The target was the cyanophage baseplate Pam3 plug gp18 domain-containing protein from Enterobacteriaceae.

Target sequence: MIVIPLNSEPNQSLTITLDSVEHSLTIKEAGGSMVMTIVRDGKTIISNTRLLSGTLIVPYTYLEAGNFIFLTDDEEMPYYTKFDRQVLLYVSAAELEQYR

Starting antibody Fv: VH: QVQLVQSGAEVKKPGASVKVSCKGSGYNFSKYIMHWVRQAPGQRLEWIGEIIVPLGMAKYNQKFKGRVTLTVDISASTAYMELSSLRSEDTAVYYCARMDYYGYQAALLIWGQGTLVTVSS VL: DVVMTQSPLSLPVTPGEPASISCRSSQSLQDALGNTRLNWYLQKPGQSPQLLIYGASNRASGVPDRFSGSGSGTDFTLKISRVEAEDVGVYYCMQGLDIPYTFGQGTKVEIK

The predicted pose of the binder on its target:
Amino acid sequence: MIVIPLNSEPNQSLTITLDSVEHSLTIKEAGGSMVMTIVRDGKTIISNTRLLSGTLIVPYTYLEAGNFIFLTDDEEMPYYTKFDRQVLLYVSAAELEQYR
Amino acid sequence: QVQLVQSGAEVKKPGASVKVSCKGSGYNFSKYIMHWVRQAPGQRLEWIGEIIVPLGMAKYNQKFKGRVTLTVDISASTAYMELSSLRSEDTAVYYCARMDYYGYQAALLIWGQGTLVTVSS
Amino acid sequence: DVVMTQSPLSLPVTPGEPASISCRSSQSLQDALGNTRLNWYLQKPGQSPQLLIYGASNRASGVPDRFSGSGSGTDFTLKISRVEAEDVGVYYCMQGLDIPYTFGQGTKVEIK
């Protein structure tokens, strides 16, 4: 698993190579929650999707690629003012297959 | 204070099963990944597996394939490792360890006290 | 599996003298972000392992600055600038890149 670097800012974007594939991650504040857009290999995988804690962010069953998860304190939602202590993880495709 | 407290020592016969518990306190249990590591007498440390606590998703060292099950009870802040079909070579001290994050790095910072499992006929 | 090889396996030391422990991996421990997935642990007699160094070179909180780690790729070194009596125990390197995560054989440091 890889820790994805996040700033404590309400809007941010980063480009990162994961599993030898370019990803564009956009995270924005919207109405008291955070939303995420993922572009993988030039294809939008999710768009402005509300972030939750403790669940895989991309619908797992329909993708043969890696996924993302936020880890936060109990009952805490992902929020930019807390990104210094919240963790966004990438779980590779190979790792996900090992959980099966 | 952050702690991992494991269940007590166990003596088992070959072919039995053992379930070791690891209770976390002083921190948010759901924020972390729990690892399990064992050490046979006079041997090096050996990684058993890990579980992503909020997902209940575990991955294992293939050496233990089909004999180890990792689970969590979030409401009890407790992780469990169950090892079945015990053999004499499974005699070891079993540790739980919490993975901590340091920027982009990760390491096993918080360790339980260990649980001695003895398998003898 | 990534094989971790330590040397020496036994290291008798005189208090106040330096000590050096080598660790080699069978493959590079650099991840996709360029971070090195190599950690060092100390297991004192009768105790659980404790983290000394993470990411090859970073001291864990509360670890004395006489401990230092270095290396990259496949070759790593843990150094103790002046060994103290409390440093006795078995030192392990661990790779955290690929499952199964693996430890070296251990280096037993003891006072002679």

All structures and binding outcomes here came from prediction, and none was measured.

The first candidate combined H:S30T, H:Y104N, L:T36S and L:L97D (H: and L: mark the antibody's sequentially numbered heavy and light chains; target residues have no prefix). In the starting design, which served as the reference, H:S30 hydrogen-bonded to D74 and H:Y104 rested on P5, while neither light-chain residue made steady contact. Predicted binding was far weaker. No reliable complex emerged, and the loss could not be assigned to any one substitution.

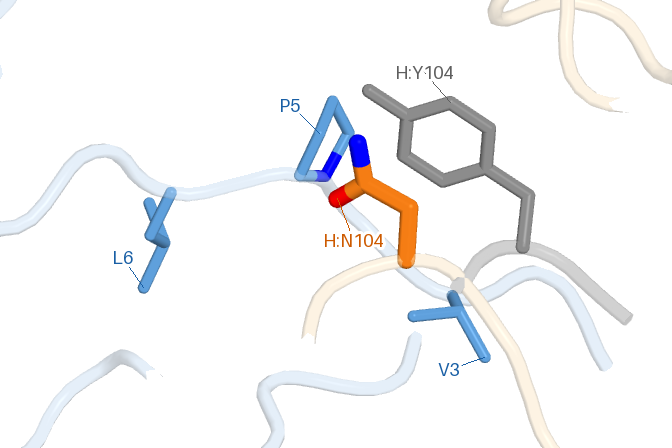
H:Y104N near V3, P5 and L6, with the old side chain gray, the new one orange and target residues blue. The close-ups each come from a single predicted structure, whose polar contacts are dashed; the text follows the consensus of the predictions, so the two can differ.

The second candidate isolated H:Y104N, removing the CDR-H3 ring that lay against P5. Predicted binding was essentially unchanged, and the reference was retained. The asparagine only grazed V3 and P5, which suggested that the ring's packing contributed little.

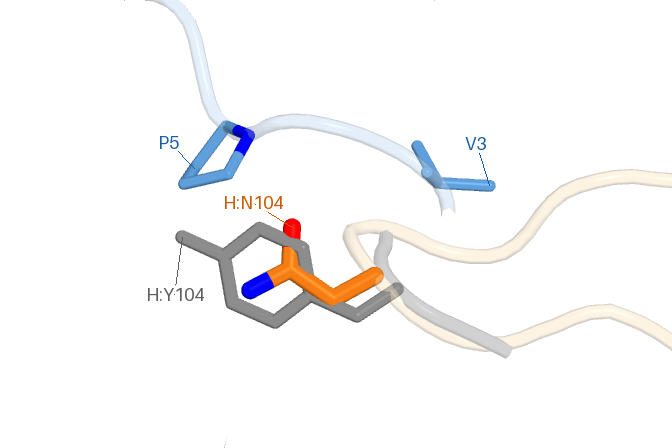
H:Y104N beside target V3 and P5.

H:I33Y placed an aromatic ring in CDR-H1, where isoleucine had packed against M1. This candidate was inferior by the score. The tyrosine reached L71 and L89 as well as M1, but H:I52 lost its own contact with M1. The larger side chain may have gained its contacts by disturbing a neighbor's fit.

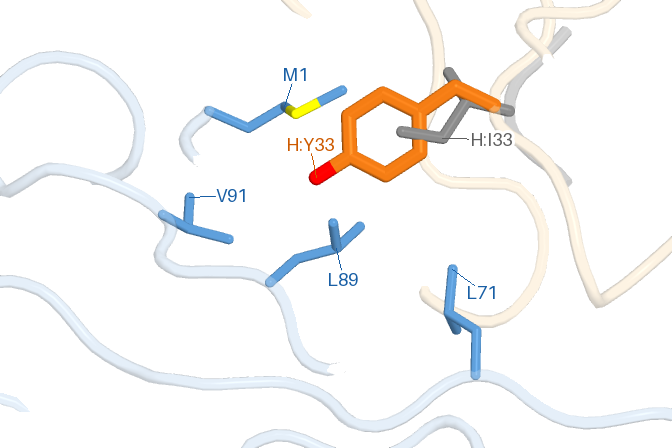
H:I33Y among target M1, L71, L89 and V91.

H:K31V replaced a CDR-H1 lysine that lay against T72, formed a salt bridge with D73 and hydrogen-bonded to the R85 backbone. The candidate was expected to be a much weaker binder. It could not be placed on the target with confidence. Short and uncharged, valine could supply neither polar interaction, and their loss was the likely cause.

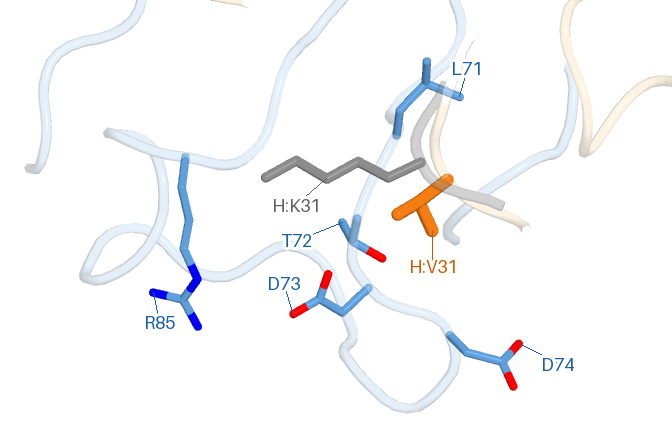
H:K31V with target T72, D73 and R85.

The next candidate altered several nonpolar contacts through H:I52L, H:P54Y, H:Y101M and L:L33V. In CDR-H2, H:I52 had touched M1 and Y99, and H:P54 had touched G54 and L71. H:Y101 had covered V3, V87 and L89, and L:L33 had met I2 and I16. Predicted binding was much weaker, with no dependable bound arrangement. Because the replacements were still largely hydrophobic, shape probably mattered, although their separate effects were unknown.

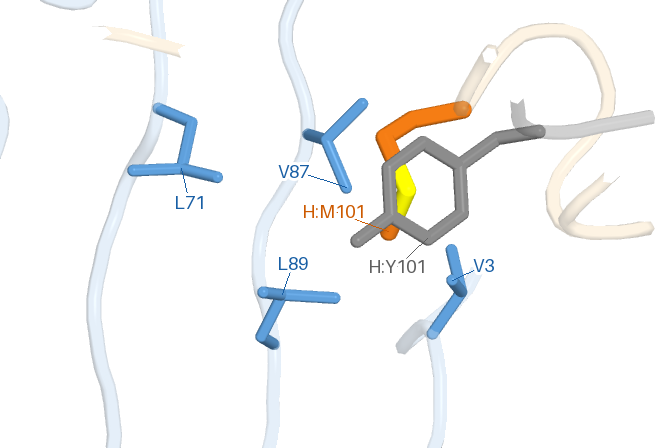
H:Y101M amid target V3, L71, V87 and L89.

Another combination comprised H:I33M, H:I52V, H:L55F and L:I99T. Both heavy-chain isoleucines had flanked M1, with H:I52 also reaching Y99. H:L55 had nestled against T55, L56 and I69, and L:I99 against Q98. This candidate was far inferior by the score. Its binding geometry was uncertain, so disrupted packing was a plausible explanation that could not be traced to one position.

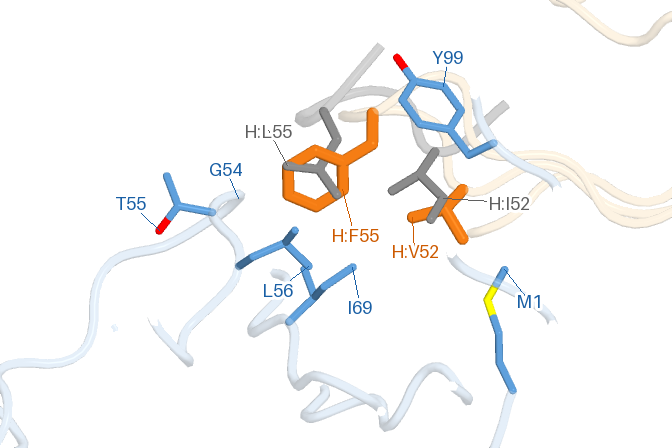
H:L55F and H:I52V with target M1, T55, L56, I69 and Y99.

H:S30T, now alone, added a methyl group to the CDR-H1 serine that hydrogen-bonded to D74. The candidate was predicted to bind more weakly. Threonine kept that bond and added another to the T72 backbone. Nearby, H:N28 gained a hydrogen bond to D73 but stopped packing against D74, while farther away H:Y60 met R100. These contacts did not readily explain the decline.

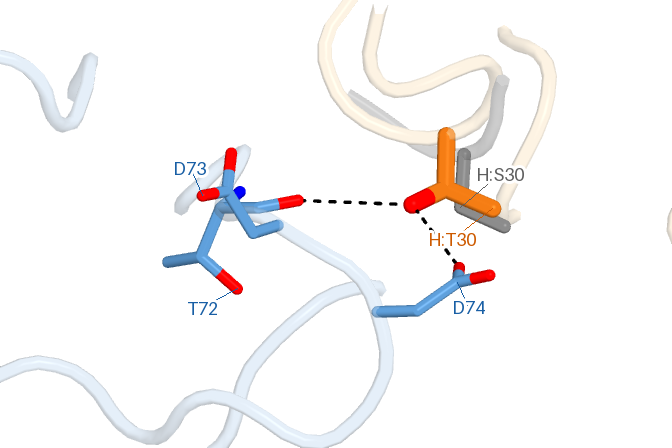
H:S30T beside target T72, D73 and D74.

L:L33D introduced a carboxylate into CDR-L1, where leucine had leaned on I2 and I16. Predicted binding was weaker. Aspartate merely brushed I16 and T17, and the hydrogen bond from L:R37 to the M1 backbone disappeared. This nonpolar patch probably offered little compensation for stripping water from a charged group.

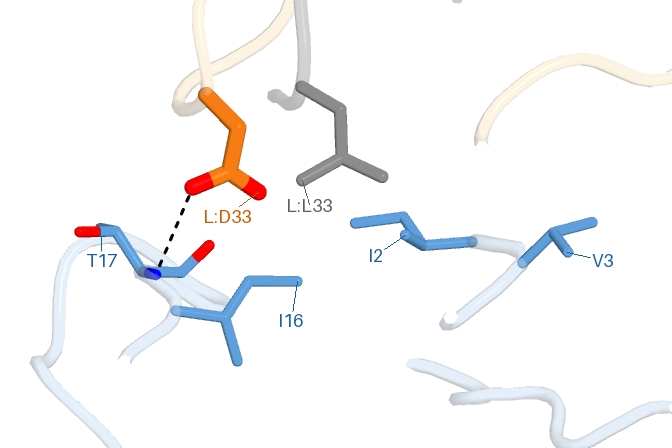
L:L33D near target I2, V3, I16 and T17.

H:E50F, H:M57Y, L:A32Q and L:I99R were then introduced together. H:M57 had rested on Y99 and L:I99 on Q98, whereas H:E50 had only skimmed M1 and Y99, as L:A32 had I2 and T17. The candidate was expected to be a far weaker binder. Without a trustworthy model of the complex, the cause remained unresolved.

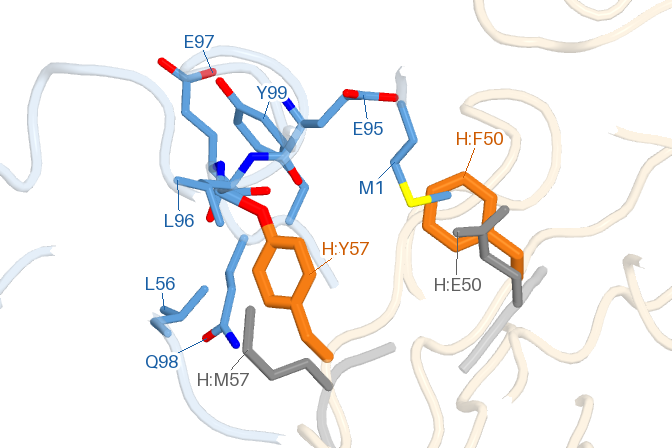
H:M57Y and H:E50F with target M1, L56, E95 and Y99.

H:M57W enlarged the CDR-H2 side chain that touched Y99. The candidate was about level by the score and was not adopted. Tryptophan kept Y99 and reached L56, but H:L55 lost L56 in turn. The added bulk appeared to redistribute packing without a net benefit.

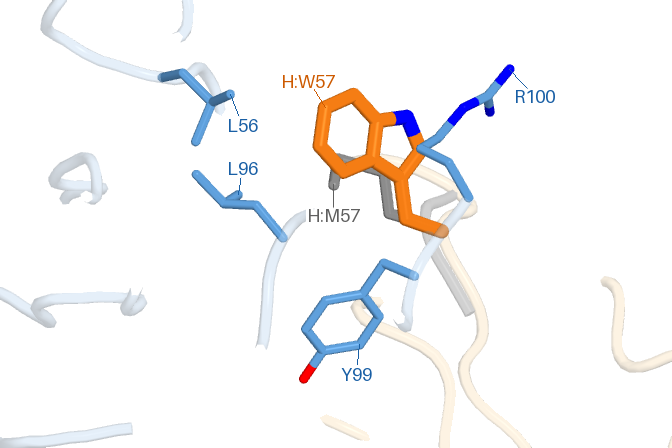
H:M57W near target L56, L96 and Y99.

The next candidate carried H:S30R, H:M57Y, H:A58I and L:R37I. Previously, H:S30 had hydrogen-bonded to D74 and L:R37 to the M1 backbone, while Y99 had been contacted closely by H:M57 and lightly by H:A58. Predicted binding was weaker. H:R30 formed a salt bridge with D74, H:Y57 lay against L56 and Y99, and H:I58 grazed Q98, Y99 and R100, but L:I37 had no steady partner. Losing the backbone bond may have outweighed the gains, though that substitution was never isolated.

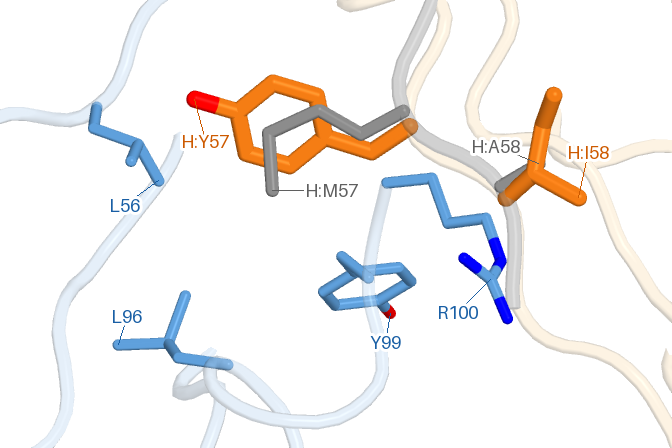
H:M57Y and H:A58I beside target L56, L96, Y99 and R100.

H:M57G removed the side chain facing Y99 altogether. This candidate was predicted to bind far more weakly and yielded no convincing complex. Since tryptophan had been tolerated, the position seemed to need nonpolar bulk, although glycine might also have made the loop too flexible.

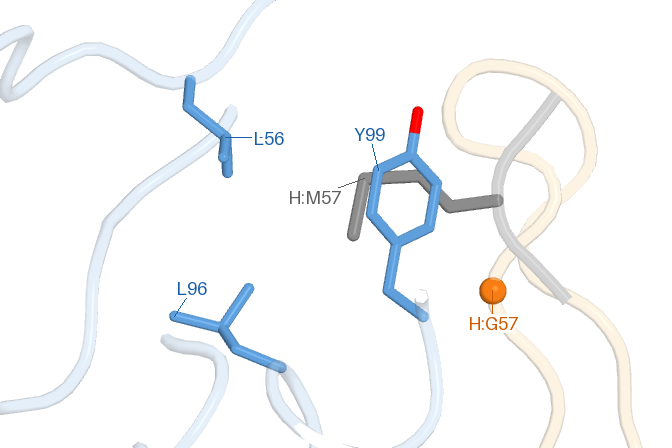
H:M57G with target L56, L96 and Y99.

H:P54A replaced the CDR-H2 proline that fitted against G54 and L71. The candidate was inferior by the score, leaving the starting design as the reference. Alanine scarcely reached either partner, H:Y101 lost L89, and L:R37 lost its bond to the M1 backbone. In this setting, removing the ring apparently shifted the fit well beyond its own loop.

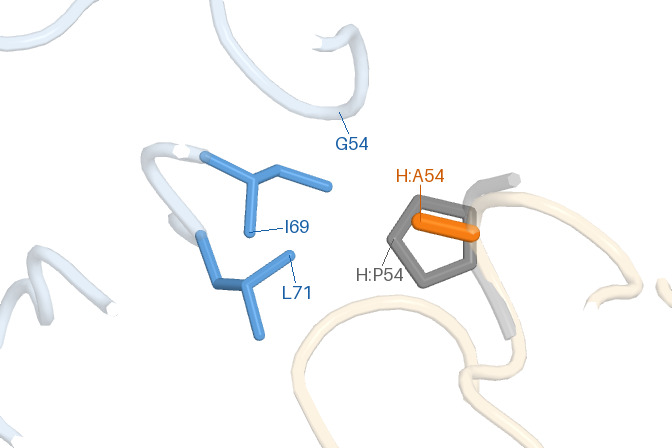
H:P54A near target G54, I69 and L71.

H:N28S shortened a CDR-H1 residue that packed against D73 and D74 and hydrogen-bonded to D74. Predicted binding was stronger, and this candidate became the reference. Serine stayed against both aspartates but directed its hydrogen bond to the D74 backbone. A compact hydroxyl side chain may have fitted this acidic loop more comfortably than the longer amide.

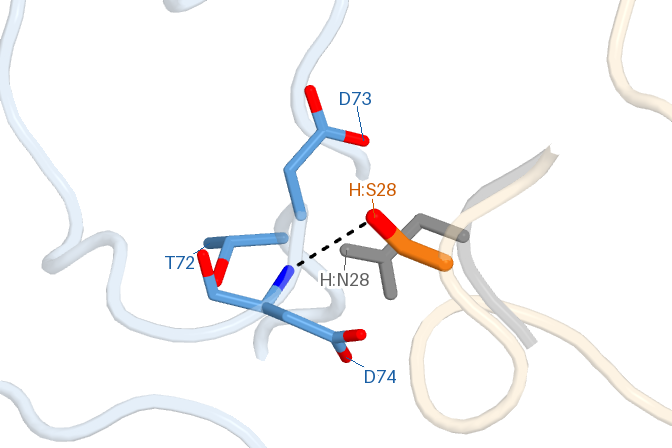
H:N28S beside target T72, D73 and D74.

To that reference were added H:E50F, H:P54A, L:Q30V and L:Y101P. H:E50 had been hydrogen-bonding to Y99 and H:P54 touching G54 and L71, while neither light-chain residue had a steady target contact. The candidate was predicted to bind more tightly, and all four substitutions were kept. H:F50 packed against M1 and E95, and H:A54 against G54. H:K59 gained a hydrogen bond to the A94 backbone, L:L33 reached P5 and L:I99 met E95, while H:S28 lost its packing against D74 and H:Y101 lost V3. Phenylalanine may have helped by covering M1 and removing a negative charge near E95. However, H:E50F had also appeared in a far inferior combination, and H:P54A alone had been inferior, so the gain could be credited only to the set in this background.

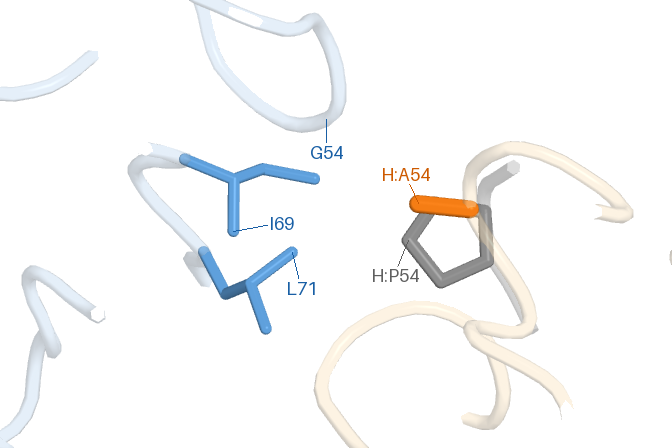
H:P54A with target G54, I69 and L71.

The best design overall thus carried H:N28S, H:E50F, H:P54A, L:Q30V and L:Y101P. It was far superior to the start by the score, and its interface was predicted with confidence.

Final sequence: VH: QVQLVQSGAEVKKPGASVKVSCKGSGYSFSKYIMHWVRQAPGQRLEWIGFIIVALGMAKYNQKFKGRVTLTVDISASTAYMELSSLRSEDTAVYYCARMDYYGYQAALLIWGQGTLVTVSS VL: DVVMTQSPLSLPVTPGEPASISCRSSQSLVDALGNTRLNWYLQKPGQSPQLLIYGASNRASGVPDRFSGSGSGTDFTLKISRVEAEDVGVYYCMQGLDIPPTFGQGTKVEIK

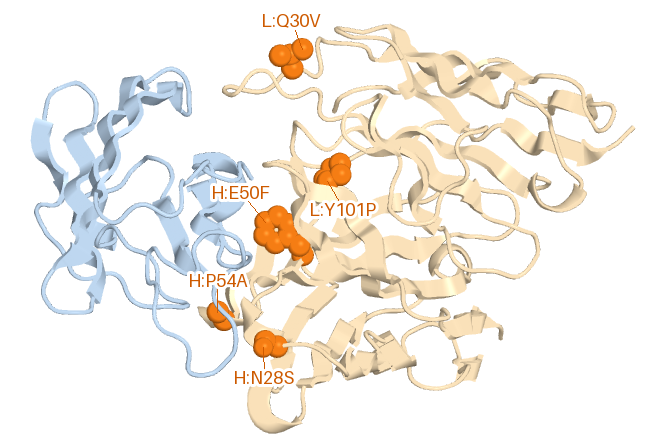
The whole final complex, with the target pale blue, the binder pale orange and side chains that differ from the start as orange spheres.

The predictions favored polar partners for the target's acidic loop: lysine at H:31 for D73 and the R85 backbone, and serine at H:28 and H:30. Elsewhere they favored closely fitted nonpolar side chains. In the best design, H:I33, H:F50 and H:I52 surrounded M1, whose backbone was held by L:R37. H:L55 covered T55, L56 and I69, H:Y101 lay on V87 and L89, and L:L33 met I2, P5 and I16. Near the target's C-terminus, H:M57 supplied bulk against L96 and H:K59 formed a salt bridge with E97.

The predictions disfavored replacing the H:31 lysine with valine, stripping H:57 to glycine, placing an acid at L:33, enlarging H:33 to tyrosine or branching H:30 to threonine. The ring at H:104 appeared dispensable, and alanine at H:54 was favored only alongside other substitutions. Added contacts alone were a poor guide to stronger predicted binding, particularly when a neighbor lost its own.